Researcher: Which surface of the target, a putative bacterial endonuclease, does this nanobody cover?

The target sequence is MYTVYTIYSEKFNKIYIGQTENIERRMIEHNNGLLSVYSKRYRPWELVYTEEYPTRAEAMKREKQLKSQKGREFIWNLIRQKYQQ

The starting nanobody is QVQLQESGGGLVQAGGSLRLSCTTSGFTFFFGIMSWFRQAPGEEREFVGEIRSRGSTTRYADSVKGRFTISRDNAKNTFYLQMNSLKTEDTAVYYCAREFYHRSGGELEMRLGPWGQGTQVTVSS

Co-folded model of the target and the binder:
Amino acid sequence: MYTVYTIYSEKFNKIYIGQTENIERRMIEHNNGLLSVYSKRYRPWELVYTEEYPTRAEAMKREKQLKSQKGREFIWNLIRQKYQQ
Amino acid sequence: QVQLQESGGGLVQAGGSLRLSCTTSGFTFFFGIMSWFRQAPGEEREFVGEIRSRGSTTRYADSVKGRFTISRDNAKNTFYLQMNSLKTEDTAVYYCAREFYHRSGGELEMRLGPWGQGTQVTVSS
Repeated sequence: MYTVYTIYSEKFNKIYIGQTENIERRMIEHNNGLLSVYSKRYRPWELVYTEEYPTRAEAMKREKQLKSQKGREFIWNLIRQKYQQ
Repeated sequence: QVQLQESGGGLVQAGGSLRLSCTTSGFTFFFGIMSWFRQAPGEEREFVGEIRSRGSTTRYADSVKGRFTISRDNAKNTFYLQMNSLKTEDTAVYYCAREFYHRSGGELEMRLGPWGQGTQVTVSS
């Protein structure tokens, strides 16, 4: 099972969109600065959104869709509704 | 496997106070919204309150408002539930959980978990 996820940095007001087979391990990697310069720079991260897919190909396709302008607008609307009250 | 671990429960007289703790086993704990729930025997789990992982914004069930306070200690990677003016009705197993959005089949929902074993709070009269 593949998880397409969004993490949010409240401190820096940044998001990161990715996919993984193990969301719990991936969250640890993000918050320990073990992945990318961007991800390390904007720690700490909180998990705010997930979708699950049976194949990596489906997860990668959805990840690409969420990274589009429309996908990011969808994500930011969710963040504003819950994480800004 | 990541698990939330509740501790600090026990037996206390009505009118007393108790502080519960919520930690993650072996990990840095920076997950979104953290919530406390409770479950009395034969009842559904009921919402107690929530706190954002980095902020001070809190929300409480009406039944505990003014008596319970949720807080966080970032240095210890720990969330707390301070329970004051305890009543016998507060007797329950208390659980902490994280909360996030999940979408399945076009339906958007708030997902809770993982759930730990909980910690028993017993308030005697």

Modeller: It covers an exposed strand and the helices beside it, where hydrophobic side chains mix with charged ones. All structures here are computed, and every change in binding is a prediction model's assessment of the interface rather than a measurement. Numbering runs sequentially along each chain, not by an antibody scheme.

The binder's CDR3 loop pairs its backbone with target V48 and T50, while CDR2 reaches the acidic target residues E10 and E46. Binder E50 and E99 form salt bridges with target K82.

Researcher: What do the binder mutations F30Y, Y101D and R103H do in the first round?

Modeller: They are predicted to diminish binding greatly. Binder Y101 and R103 both pair with the target strand, and Y101 rests against target Y49, L78, K82 and Y83. Aspartate may be costly in those largely nonpolar surroundings, but the variant has no reliable pose in which to check that.

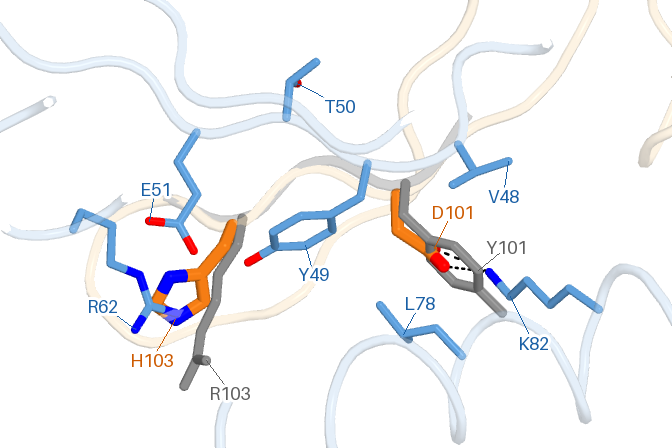
Y101D and R103H near target Y49, T50 and L78, with old side chains gray, new ones orange and target residues blue. Throughout, dashed lines are the polar contacts of just the one model drawn; only those that persist from model to model count as bonds in the text.

Researcher: How about R52I, Y101E and M110W?

Modeller: This set is predicted to be severely damaging, and its placement is also uncertain. Isoleucine cannot make binder R52's salt bridges to target E10 and E46, position 101 again turns acidic, and tryptophan adds bulk where methionine meets target K82. Any of these could contribute.

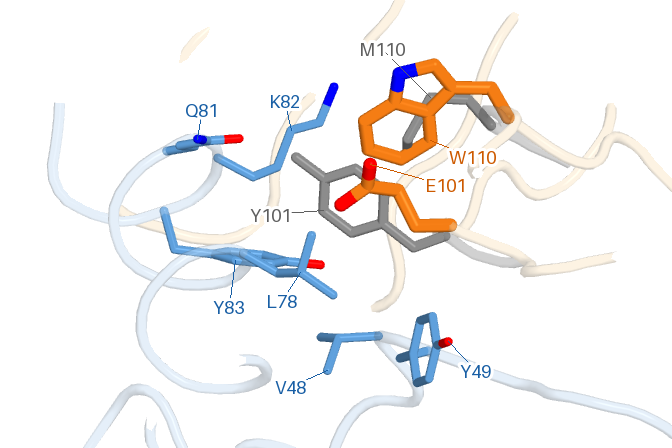
Y101E and M110W beside target Y49, L78, K82 and Y83.

Researcher: And Y101L with R103G?

Modeller: The pair is predicted to be tolerated, with no real gain, so the starting design stays. Leucine still touches target L78 and K82, while glycine gives up arginine's packing against target Y49 and E51. Both positions keep their backbone hydrogen bonds, suggesting that strand pairing matters more than these particular side chains.

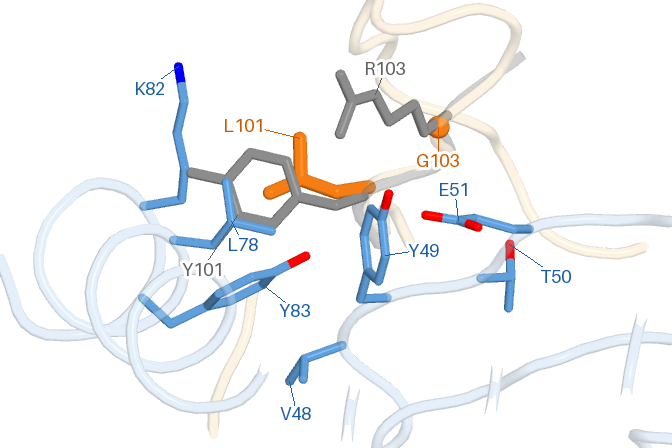
Y101L and R103G along target V48, Y49, T50 and E51.

Researcher: What happens with G55S, R103F and R111K?

Modeller: Together they are predicted to diminish binding. Phenylalanine preserves the packing at 103, and serine bonds to the backbone of target Q85. However, lysine drops binder R111's salt bridge to target E52, and binder R52 loses its bridges to target E10 and E46. Those losses may outweigh the new contacts.

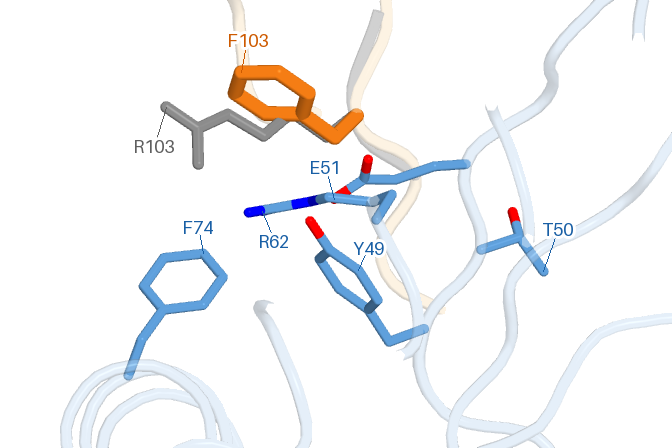
R103F among target Y49, E51, R62 and F74.

Researcher: What comes of G32K and Y101P?

Modeller: They are predicted to be damaging. Proline has no amide hydrogen to donate, and the backbone pairing with target V48 disappears. The pose shifts and binder E50 loses target K82. A new backbone bond from binder K32 to target E46 apparently does not compensate.

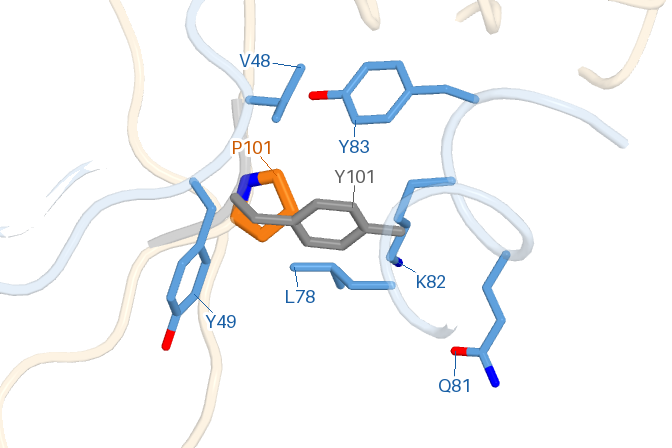
Y101P beside target V48, Y49 and L78.

Researcher: How do F27W, G55F and Y101H fare?

Modeller: These too are predicted to diminish binding. Histidine keeps the strand pairing but loses target Y83, which binder F55 now touches, and position 27 trades target I28 for M27. The nanobody shifts and loses salt bridges to target K82 and E10, a possible source of the decline.

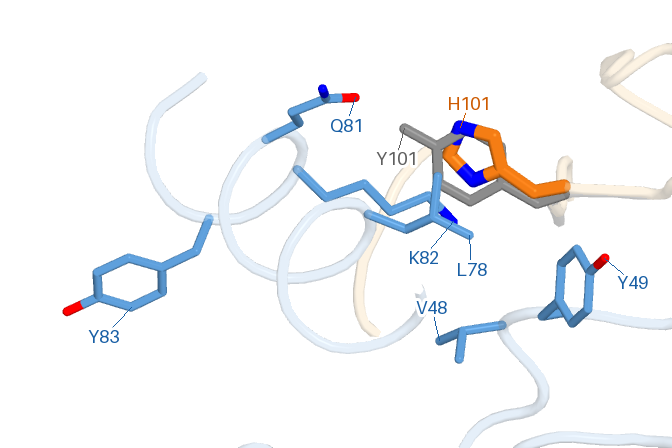
Y101H among target Y49, L78, K82 and Y83.

Researcher: What about F30S, Y101W and R111K?

Modeller: This combination is predicted to boost binding, and it becomes the best design so far. Binder S30 pairs its backbone with target L47, where phenylalanine has no stable contact. Tryptophan keeps the strand pairing, reaches target Q81 and hydrogen bonds to the backbone of target L78. These gains plausibly offset the lost salt bridges from binder R111 to target E52 and binder E99 to target K82.

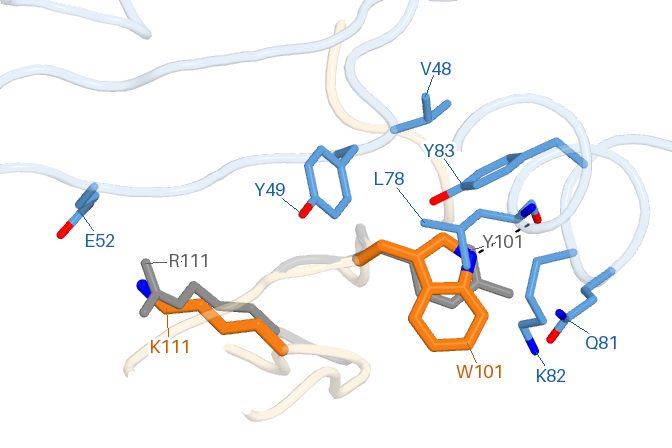
Y101W and R111K with target E52, L78, Q81 and K82.

Researcher: On that design, what do F31T, I33T and W101L do?

Modeller: They are predicted to diminish binding sharply. The pose shifts, moving position 31 from target E24 to Y8, E10, E46 and Y83. Threonine at 33 loses isoleucine's packing against target K82 and Y83, and leucine lacks tryptophan's side-chain hydrogen bond. Binder S30 also lets go of target L47.

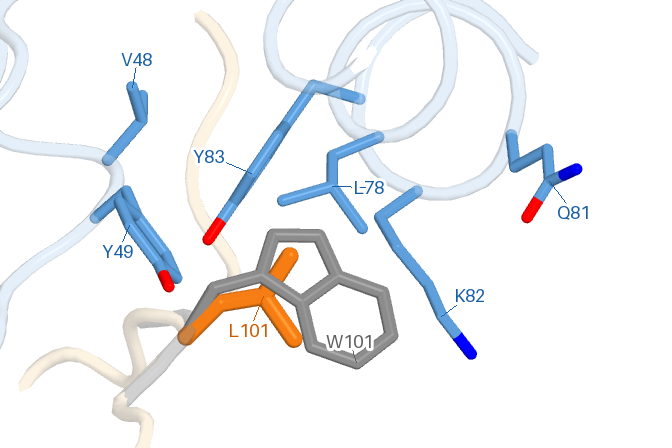
W101L beside target Y49, L78, Q81 and K82.

Researcher: And R52M, R54D and F100E?

Modeller: That set is predicted to be highly damaging, with no dependable pose. It removes both arginines near target E46 and introduces an acid there, which could cause repulsion. It also puts a charge where binder F100 covers target V48 and T50.

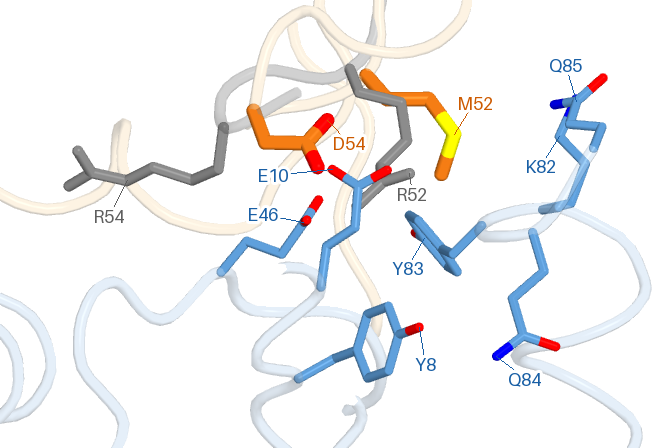
R54D and R52M, laid onto the earlier design's pose, near target E10, E46 and Y83.

Researcher: What if I33T and W101L come without F31T?

Modeller: The pair is still predicted to diminish binding greatly, so the loss does not require F31T. Binder T33 only grazes target E46 and Y83, and L101 keeps its strand pairing but packs against just target K82. Since leucine at 101 is tolerated in the third round, I suspect the polar threonine, though it is not isolated here.

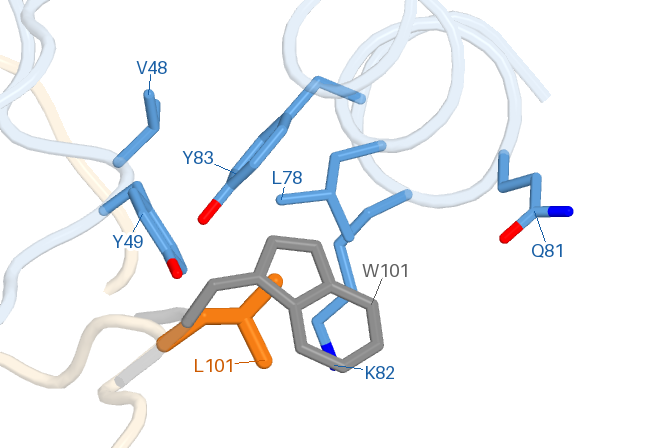
W101L near target V48, L78, K82 and Y83.

Researcher: How does a round with G32S, W101L and L108V turn out?

Modeller: It is predicted to be advantageous, and all three mutations carry forward. Leucine now lies against target Y49 and Y83, while valine at 108 touches target Y49 and F74 as well as L78. Binder positions 30 and 32 lose their backbone bonds to target L47, but binder T28 gains target E24 and M27. The benefit may come from this broader refitting.

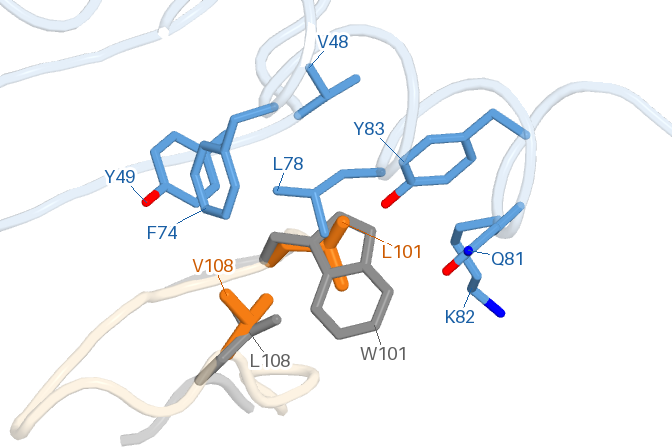
W101L and L108V with target Y49, F74, L78 and Y83.

Researcher: What follows from F31T, S53H and F100I?

Modeller: They are predicted to be very damaging. In the best design so far, binder F31 nestles among target M27, H30, N31, W45 and E46 and pairs with target L47; threonine retains only E46. Histidine forfeits serine's hydrogen bonds to target E46, and isoleucine no longer reaches target T50. Losing both aromatic rings probably leaves the surface poorly filled.

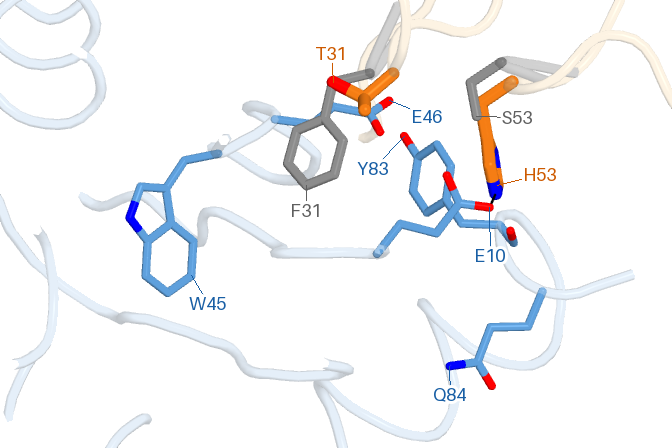
F31T and S53H near target E10, W45 and E46, with the old binder laid onto the new pose.

Researcher: And I33V, E99L and F100Q?

Modeller: These are predicted to diminish binding steeply. The shorter valine loses target Y83, and leucine cannot keep the salt bridge that binder E99 again makes with target K82. Glutamine hydrogen bonds to target T50 but gives up phenylalanine's packing over target L47 and V48, probably a poor exchange.

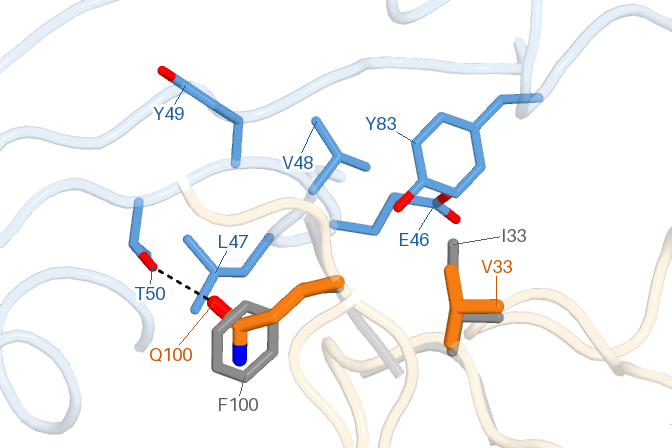
F100Q and I33V beside target E46, L47, V48, T50 and Y83.

Researcher: What do I33Q, R103K and V108D give?

Modeller: They are predicted to be strongly damaging, and the nanobody cannot be placed with confidence. Judging from the old contacts, aspartate would bring a charge against target Y49, F74 and L78, while glutamine would replace a hydrophobic contact with target Y83.

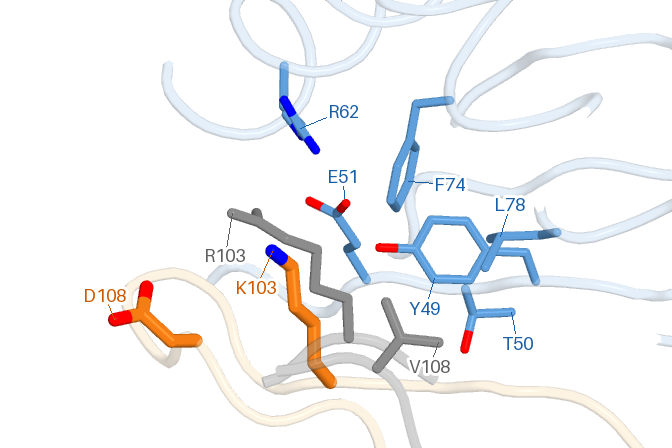
R103K and V108D near target Y49, E51, F74 and L78.

Researcher: How about R54S with M110L?

Modeller: The pair is predicted to boost binding and joins the best design so far. Serine gives up arginine's contacts with target N31 and P44, leucine takes over methionine's packing against target K82, and binder E99 gains a hydrogen bond to target Y83. These contacts do not clearly explain the improvement.

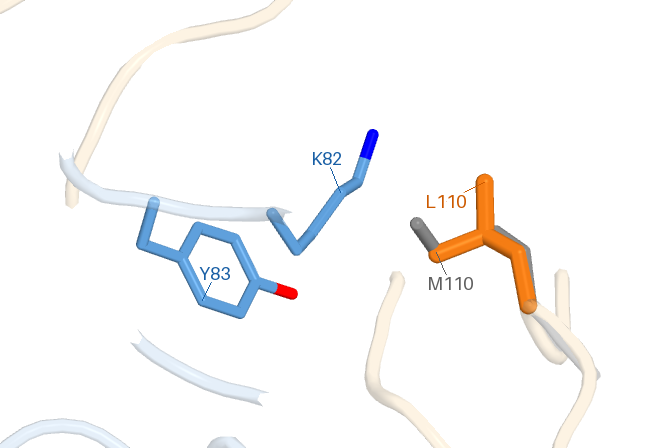
M110L beside target K82 and Y83.

Researcher: What is the effect of S56F, E99D and F100P?

Modeller: They are predicted to diminish binding greatly. Phenylalanine at 56 loses serine's hydrogen bond to target E10. Proline no longer covers target T50 and may constrain the loop just before its paired stretch. Binder D99 bridges to target K82, but binder F31 loses target H30 and W45.

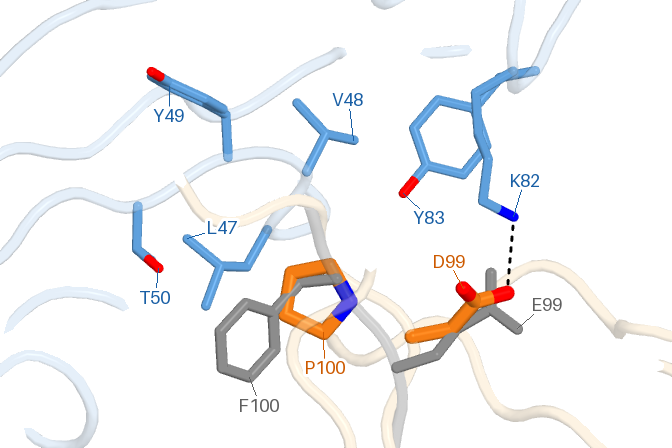
F100P and E99D with target L47, V48, T50 and K82.

Researcher: And F27Y, T57K and H102R?

Modeller: This trio is predicted to be severely damaging. Binder H102 hydrogen bonds to target T50 and lies against target E51 and E52, whereas arginine only brushes the strand. Lysine loses threonine's hydrogen bond to target E10 despite its complementary charge. Tyrosine's new contact with target I28 seems too little to compensate.

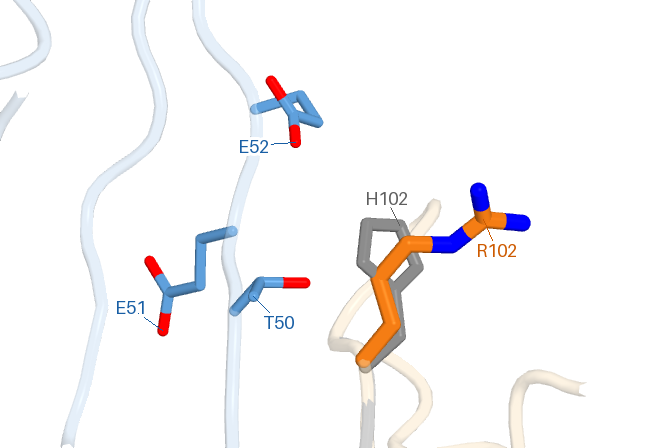
H102R beside target T50, E51 and E52.

Researcher: How do T28I, E99T and L101W fare?

Modeller: They are predicted to diminish binding. Isoleucine touches target M27 and I28 but loses threonine's hydrogen bonds to target E24. Tryptophan bonds to target Y83 as position 99 releases it, and binder E50 and L110 both lose target K82. Tryptophan at 101 belongs to an earlier improvement, so its value probably depends on its neighbours.

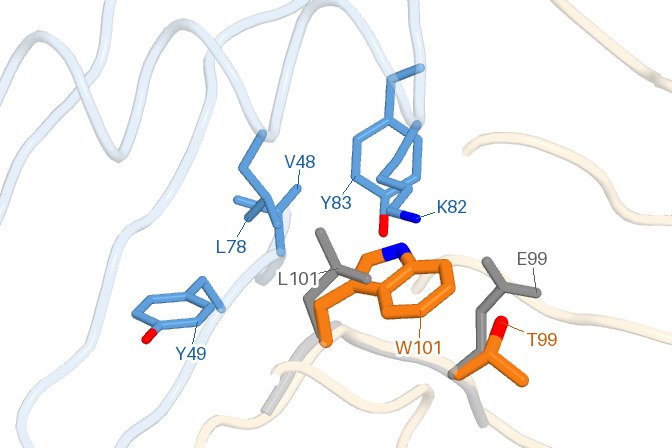
L101W and E99T near target L78, K82 and Y83.

Researcher: What about I33L, R59Y and R103W?

Modeller: They are predicted to be very damaging. Replacing the arginines removes like charges near target K82 and R62, which might seem helpful. Yet leucine loses target E46, tryptophan loses target F74, and binder T28 loses its bonds to target E24. The overall fit may matter more than relieving that repulsion.

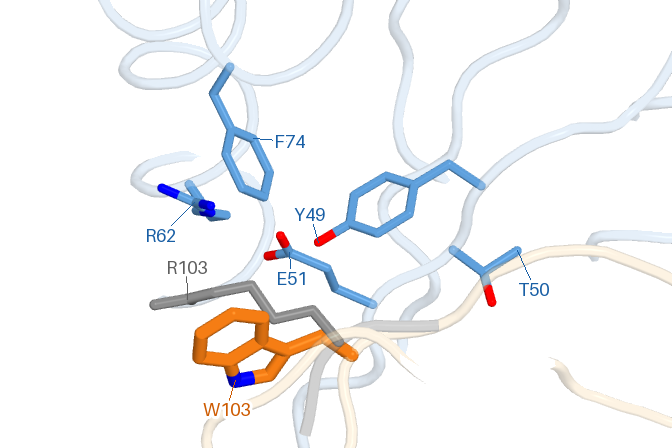
R103W among target Y49, E51, R62 and F74.

Researcher: Which design is best overall?

Modeller: The one carrying F30S, G32S, R54S, Y101L, L108V, M110L and R111K, which together are predicted to boost binding greatly over the start.

Its sequence is QVQLQESGGGLVQAGGSLRLSCTTSGFTFSFSIMSWFRQAPGEEREFVGEIRSSGSTTRYADSVKGRFTISRDNAKNTFYLQMNSLKTEDTAVYYCAREFLHRSGGEVELKLGPWGQGTQVTVSS

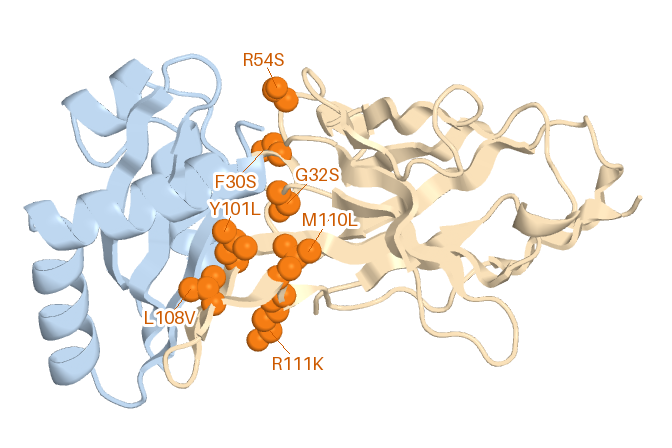
The final complex, with the target pale blue, the binder pale orange and side chains that differ from the start as orange spheres.

Researcher: What does this target want from a binder?

Modeller: The predictions favor backbone pairing along its exposed strand, from binder positions 101 and 103 to target V48 and T50, and from binder F31 to target L47. Side-chain preferences are inferences, because the mutations come in groups.

On the binder, they point to aromatic rings at 31 and 100, isoleucine at 33 against target Y83, and aliphatic residues at 108 and 110. Position 101 accepts leucine, tyrosine or tryptophan, depending on context. Around this core, the favored polar contacts join binder T28 to target E24, binder H102 to target T50, binder E50 to target K82, binder E99 to target Y83, and binder R52, S53, S56 and T57 to the acidic patch of target E10 and E46.

The predictions argue against acids at 100, 101 or 108, proline at 100 or 101, polar residues at 33, and trading a fitted hydrogen bond for a charge that merely looks complementary.